The problem at this site on the bacterial UPF0234 protein CL658_03465 is one of mixed chemistry. Hydrophobic side chains from a helix and nearby segments lie among glutamines, lysines and aspartates, so a binder has to cover a greasy patch while living with its polar surroundings. The binder here is a helical minibinder of 85 residues. All structures and binding changes below are a computational model's predictions, not observations.

Target sequence: MADKHSFDIISKINLQQLDDAINQALREISNRYDLKDSKTTLEFNNTDNILTLESENDYKLTAAKDIFNNHLIKRKISIKAFNFHDPEKATGSRIRQKATVQQGIPQEKSKEIVKFIKSLNTKTQAQITGDSLRVTGKKIDDLQTIIQELKNSSIDCAMSFENFK

Starting binder, the first baseline: SVMSAIERVISLIKSGQYKEARKNADALLRATEEAIKRASGDERDALEGVRKLAQFMKSMTQNQLEIAEQVLRFYLADLEERASQ

Here is the predicted structure of the unmutated complex.
């Protein structure tokens, strides 16, 4: 008898919600006395999936990043999807920081997830399907256990769970 | 219907409306108990799973409700497949 239940593990950011988070973060930055004159910019380029944050100095860059992260959290966008690189010098003694935004699950992370699922010793099967994974099994309890354990894991990968069957 | 009640609870949890989700648990429980009276076999088993879950939702924490949402999505998919048969 074939497995009755499945779900997909994906990593996908809703671009409308990301735009909303960016706009609201910039609004909050423009209203804070200590940040309003910093000429802070926060831009996402969806062609290369690069988010660029630029501000007056290290302090204001860090504060702006914290504001942005809070707006992501409010929208349930995983901050794990934003892989910030080291700050770099920008024009006029300003500081810039770029983040690679994860779209899809990287193949290396997919293999790590499969290995983790196997270690749970449930009667399930995990299959890598391009930039996502499908987990199948006979018991809802086994699949729910996998989801909970993945959420509690130390795997550094933004994950969401969809296409429940 | 049970499926509509499940969808409403799922939507409320996903949008962070935990108090409203707990309130809707009573409607889900009642709809599920009525459906069980007419159900048999695997459909009845699925409905019993939903019933047990709905019974405890009023006392669940936010984290427990998030887990319950995932379990409800599995039951919803199962019930929808059976309704299309």
């Amino acid at each position: 008898m074939a497995d009755k239940h499945s779900f997909d593990i994906i990593s996908k950011i809703n671009l409308q919600q990301l735009d909303d988070a960016i706009n609201q973060a910039l609004r909050e930055i423009s209203n804070r006395y200590d940040l309003k004159d910093s000429k802070t910019t926060l831009e996402f380029n969806n062609t290369d999936n690069i988010l660029t944050l630029e501000s007056e100095n290290d302090y204001k860059l860090t504060a702006a990043k914290d504001i942005f992260n809070n707006h992501l959290i409010k929208r349930k966008i995983s901050i794990k999807a934003f892989n910030f690189h080291d700050p770099e010098k920008a024009t006029g003694s300003r500081i810039r920081q770029k983040a690679t935004v994860q779209q899809g699950i990287p193949q290396e992370k997919s293999k790590e997830i499969v290995k983790f699922i196997k270690s749970l010793n449930t009667k399930t099967q995990a299959q890598i399907t391009g930039d996502s994974l499908r987990v199948t099994g006979k018991k809802i309890d086994d699949l729910q256990t996998i989801i909970q354990e993945l959420k509690n894991s130390s795997i550094d990968c933004a994950m969401s769970f969809e296409n429940f069957k | 219907s049970v499926m509509s009640a499940i969808e409403r609870v799922i939507s409320l949890i996903k949008s962070g409306q935990y108090k409203e989700a707990r309130k809707n648990a009573d409607a889900l429980l009642r709809a599920t108990e009525e459906a069980i009276k007419r159900a048999s076999g695997d459909e009845r088993d699925a409905l019993e799973g939903v019933r047990k879950l709905a019974q405890f939702m009023k006392s669940m924490t936010q984290n427990q409700l998030e887990i319950a949402e995932q379990v409800l999505r599995f039951y919803l998919a199962d019930l929808e497949e059976r309704a299309s048969q």

The binder docks mainly through helix 4. Its Phe74 rests against the target's His5, Phe7, Ile140, Leu143, Ile147 and Phe164, while its Lys14 and Glu66 reach the target's Lys76. Each mutant is built on the baseline, the best design so far, and compared with it.

As a result of N63F, predicted affinity decreases. Binder Asn63, on helix 4, has no steady contact with the target, and with phenylalanine there the model cannot place the binder reliably. The contacts offer no explanation, and the baseline stands.

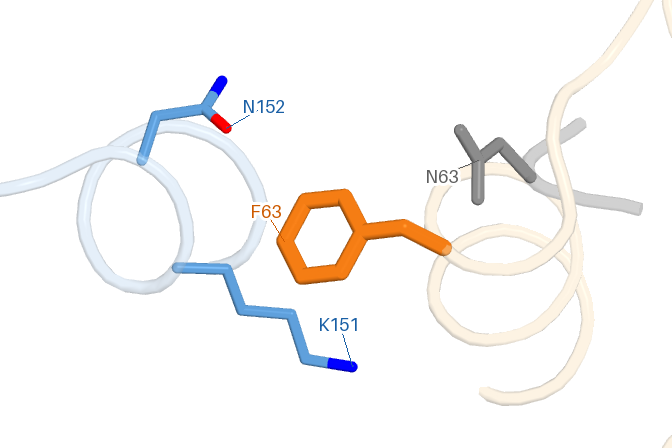
N63F is shown near target Lys151 and Asn152, with the old side chain gray, the new one orange and target residues blue. Dashes in these pictures mark polar contacts in a single prediction; some don't hold up in repeat predictions, and the text doesn't count them.

Against the baseline, the F74L mutant wins on predicted affinity by a wide margin. Leucine keeps target Ile140, Leu143 and Phe164 but gives up His5, Phe7 and Ile147. Binder Ile67 trades target Gln144 for Lys151, and binder Gln70 gains a hydrogen bond to that lysine. The smaller hydrophobic side chain may let the helix seat better, even though it touches less. F74L enters the baseline.

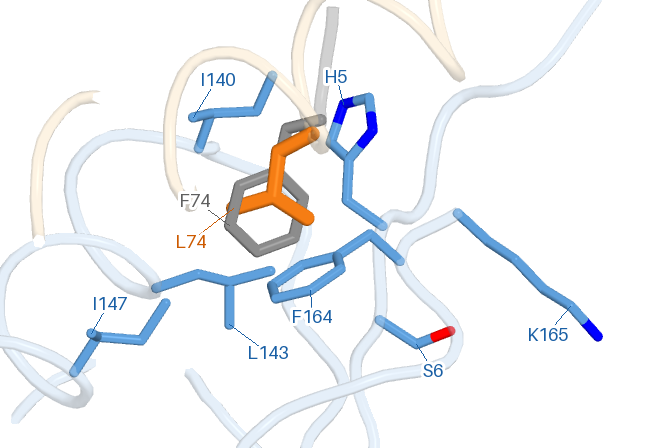
F74L is shown with target His5, Ile140, Leu143, Ile147 and Phe164.

As far as binding the target goes, Q70K is predicted to be detrimental. Binder Gln70 hydrogen-bonds to target Lys151 and lies against Phe161 and Phe164. Lysine keeps Phe164 but bonds to the Phe161 backbone instead, and the binder shifts, pulling its Leu74 off target Leu143. A positive charge beside Lys151 is a plausible cause. Gln70 stays.

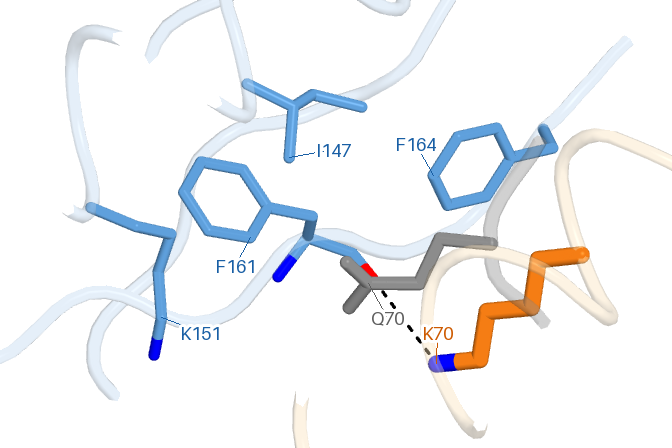
Q70K is shown with target Ile147, Lys151, Phe161 and Phe164.

On this prediction, K14M with D78T would make binding much weaker. Binder Lys14, on helix 1, only grazes target Lys76, while binder Asp78, on helix 4, rests on target His5. The mutant has no dependable docked structure, and neither edit can be singled out. Both are dropped.

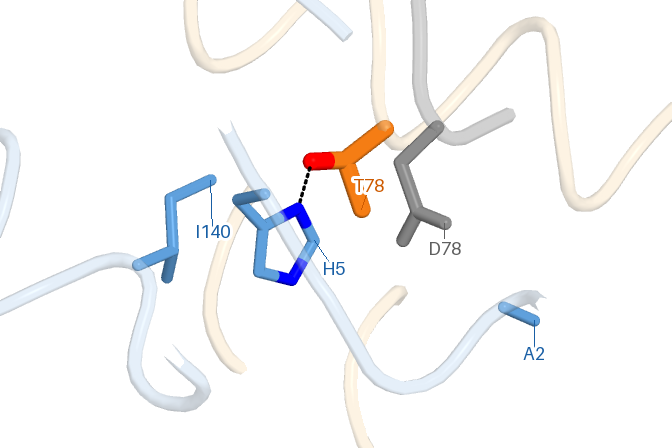
D78T is shown with target Ala2, His5 and Ile140.

Scoring Y75F suggests poorer binding to the target. The binder's ring leans on target Ile140 with or without its hydroxyl, so the contacts do not account for the loss. Tyr75 is retained.

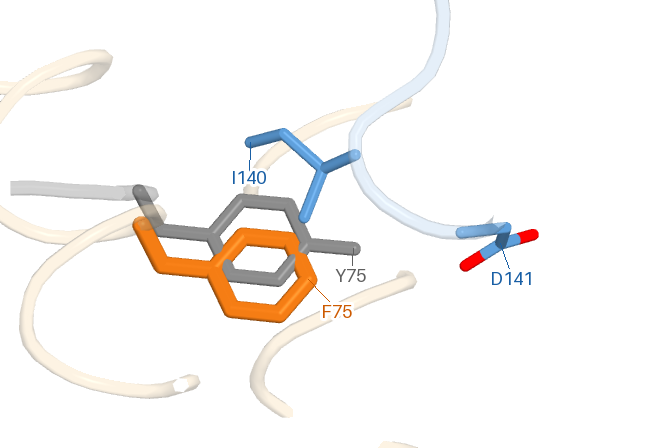
Y75F is shown with target Ile140 and Asp141.

With A77G, computed affinity falls. The methyl group of binder Ala77 touches target Lys165, whereas glycine holds no lasting contact. The binder moves, losing the bond from its Gln70 to target Lys151 and the contact of its Leu74 with Leu143. Glycine also tends to loosen helices, which may contribute. The edit is discarded.

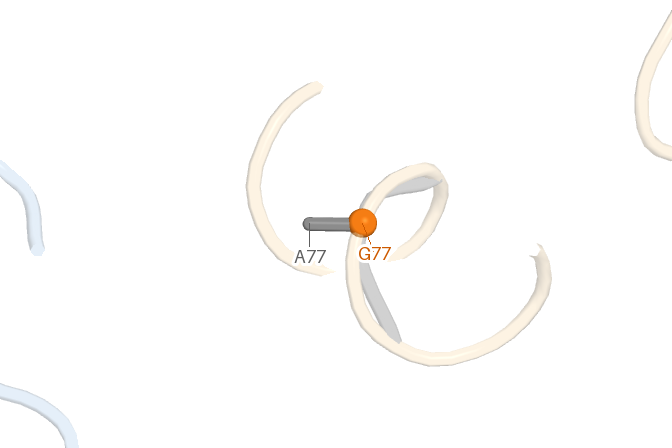
A77G is shown with the old binder laid onto the new pose and no target residue near enough to draw.

The R73Q mutant beats the baseline on predicted affinity. Arginine and glutamine at this helix 4 position both lie against target Phe164, so the contacts leave the gain unexplained. Removing a positive charge near the target's terminal Lys165 could help. R73Q joins F74L in the baseline.

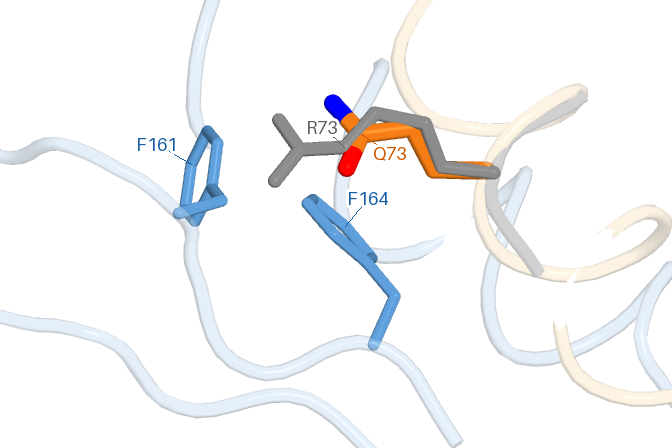
R73Q is shown with target Phe161 and Phe164.

For binding, D45E with V71F is modelled as detrimental. On binder helix 3, Glu45 forms a salt bridge to target Lys139, where aspartate had no stable partner. Binder Val71 touches target Gln144, and phenylalanine extends this to Ile140, Leu143, Ile147 and Phe164. However, the binder shifts, its Ile67 leaves target Gln148, and its Gln70 releases Lys151. The new contacts apparently do not pay for the rearrangement, though the edits cannot be judged separately. The baseline is unchanged.

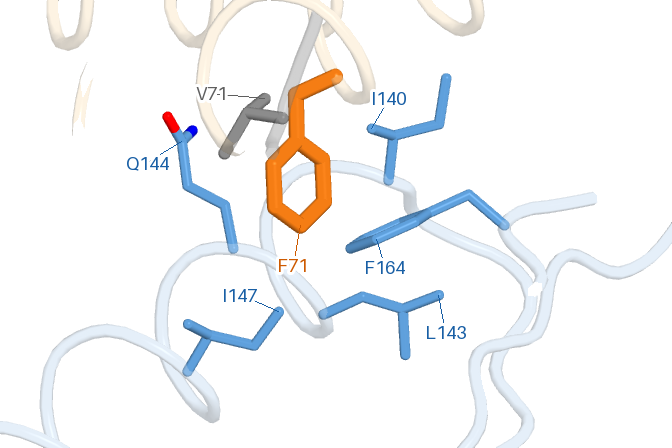
V71F is shown with target Ile140, Leu143, Gln144, Ile147 and Phe164.

According to the model, A77D would make binding far weaker. Aspartate might seem a natural partner for target Lys165, but it forms no salt bridge and loses the contact alanine had. The binder again slides, giving up its holds on target Gln148 and Lys151. The spot may suit a small nonpolar group better than a carboxylate that needs water around it. Ala77 stays.

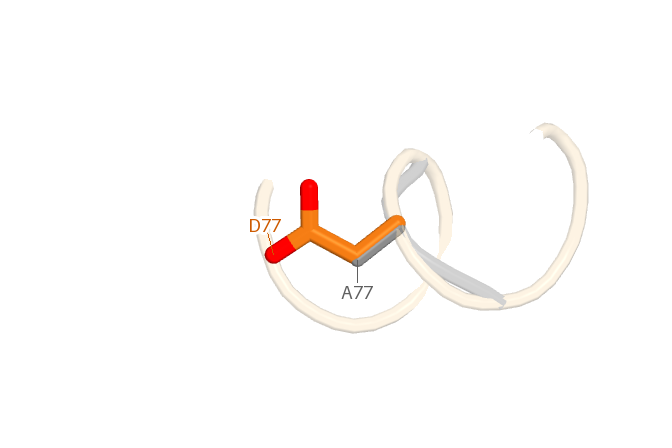
A77D is shown with the old binder overlaid on the new pose and no target residue within drawing range.

Modelling Y75F with A77V suggests much poorer binding. The binder residues still touch target Ile140 and Lys165, respectively. Since Y75F alone gives a smaller predicted loss, valine probably adds a penalty, perhaps because its branched side chain fits a helix less well than alanine. Neither edit is kept.

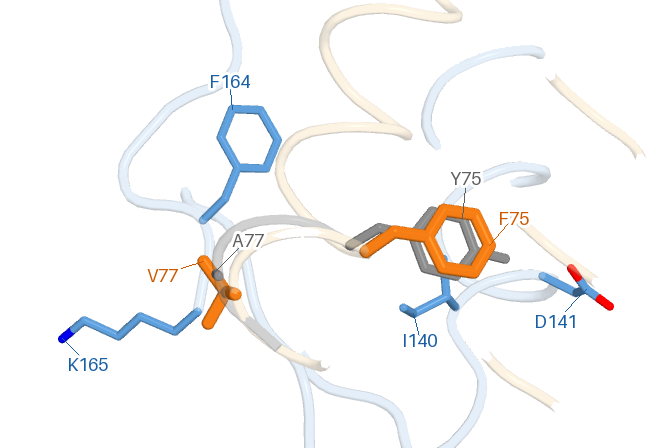
Y75F and A77V are shown with target Ile140, Asp141, Phe164 and Lys165.

After E66D, predicted affinity holds roughly level. Binder Glu66 just brushes target Lys151 in this baseline, while the shorter aspartate forms a salt bridge with target Lys76. An exposed ion pair competes with water, which may be why it adds little. Glu66 remains.

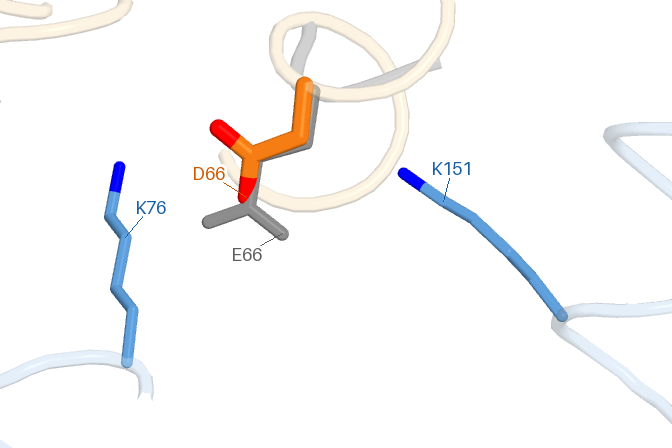
E66D is shown with target Lys76 and Lys151.

Against the baseline, the Q70P and V71F double mutant wins on computed affinity. Binder Pro70 gives up glutamine's hydrogen bond to target Lys151 and its contact with Phe161, lying instead against Ile147 and Phe164. Where valine touched only target Gln144, Phe71 spans Gln144, Ile147 and Gln148, with a backbone hydrogen bond to Gln144. Binder Tyr75 now also bonds to Gln144, and the backbone of binder Ile13 to target Lys76. Proline usually strains a helix, but here it may help the ring lie along the target helix, differently from its placement in the D45E mutant. Neither edit is tested alone, so they share the credit, and both enter the baseline.

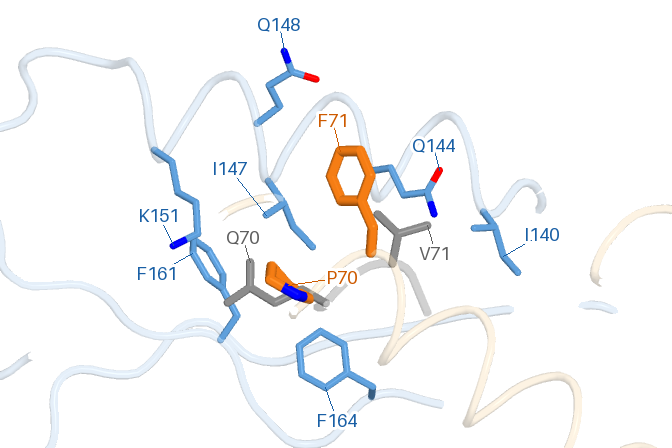
Q70P and V71F are shown with target Ile140, Gln144, Ile147, Gln148, Lys151 and Phe164.

As far as predicted binding goes, F71N is severely detrimental. It replaces the binder ring covering target Gln144, Ile147 and Gln148 with a short amide, and no trustworthy complex emerges. This baseline appears to depend on the ring's broad nonpolar face, so Phe71 stays.

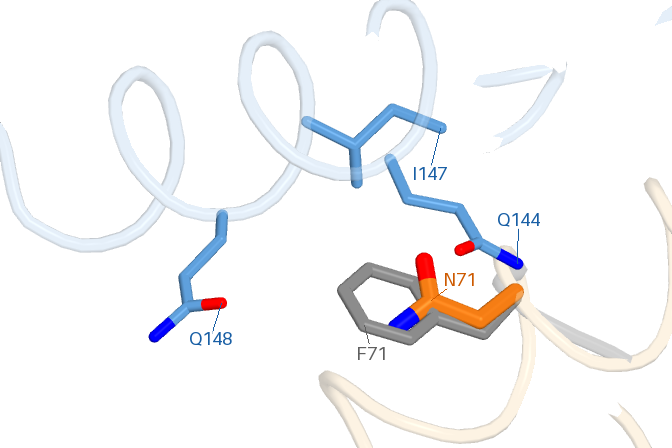
F71N is shown laid onto the earlier design's pose, with target Gln144, Ile147 and Gln148.

On this prediction, Y18W with R82H would weaken binding greatly. Binder Tyr18, on helix 2, hydrogen-bonds to target Lys76, and binder Arg82, late in helix 4, skims target Asp3. Neither replacement keeps a steady contact. The binder shifts, and the backbone bonds from its Ile13 and Lys14 to target Lys76 disappear too. Losing this polar anchor may explain the drop, but the edits are not separated. Both are dropped.

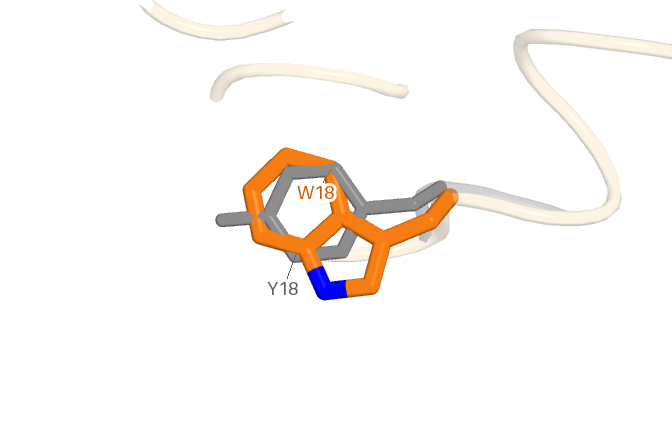
Y18W is shown with the old binder laid onto the new pose and no target residue close enough to include.

Scoring F71L with L74I suggests far poorer binding. Binder Phe71 covers the target helix around Ile147, and binder Leu74 meets target Ile140, Leu143 and Phe164. The mutant finds no convincing placement. Both replacements are hydrophobic, so shape probably matters at one or both positions. The baseline stands.

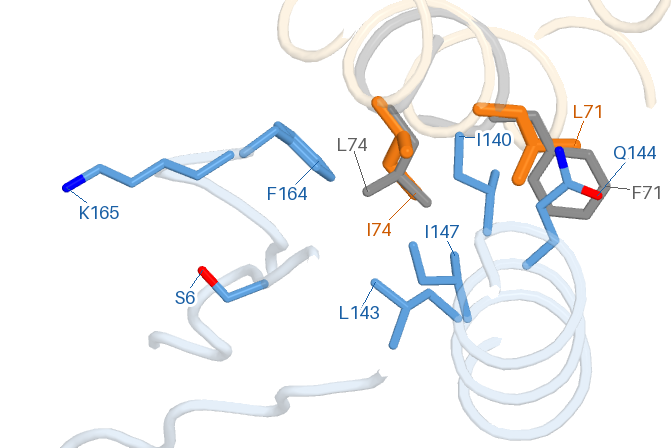
F71L and L74I are shown with target Ile140, Leu143, Gln144, Ile147 and Phe164.

The best design carries Q70P, V71F, R73Q and F74L. It is predicted to bind far better than the starting binder, and its modelled interface is confident.

Final binder: SVMSAIERVISLIKSGQYKEARKNADALLRATEEAIKRASGDERDALEGVRKLAQFMKSMTQNQLEIAEPFLQLYLADLEERASQ

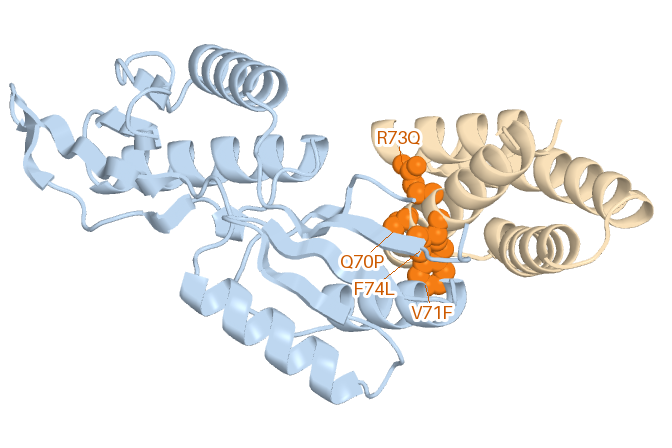
The whole final complex is shown with the target pale blue, the binder pale orange and the side chains that differ from the start as orange spheres.

For this target, the predictions favor a helix 4 face with closely fitted nonpolar side chains. They prefer leucine to phenylalanine at binder 74, against target Ile140, Leu143 and Phe164. They favor an aromatic ring at 71, paired with proline at 70, to cover target Ile147 and its neighbors. Alongside, they favor neutral glutamine at 73, tyrosine at 75 by target Ile140 and Gln144, and alanine at 77 against Phe164 and Lys165. At the rim, the preferred design holds target Lys76 through binder Tyr18, Glu66 and the backbone of helix 1, with either acid tolerated at 66.

The predictions disfavor positive charge at binder 70 or 73, phenylalanine at 63 or 75, a small polar residue at 71, and glycine, aspartate or probably valine at 77. They also caution against treating hydrophobic residues as interchangeable, or trusting an added contact when the whole binder shifts with it.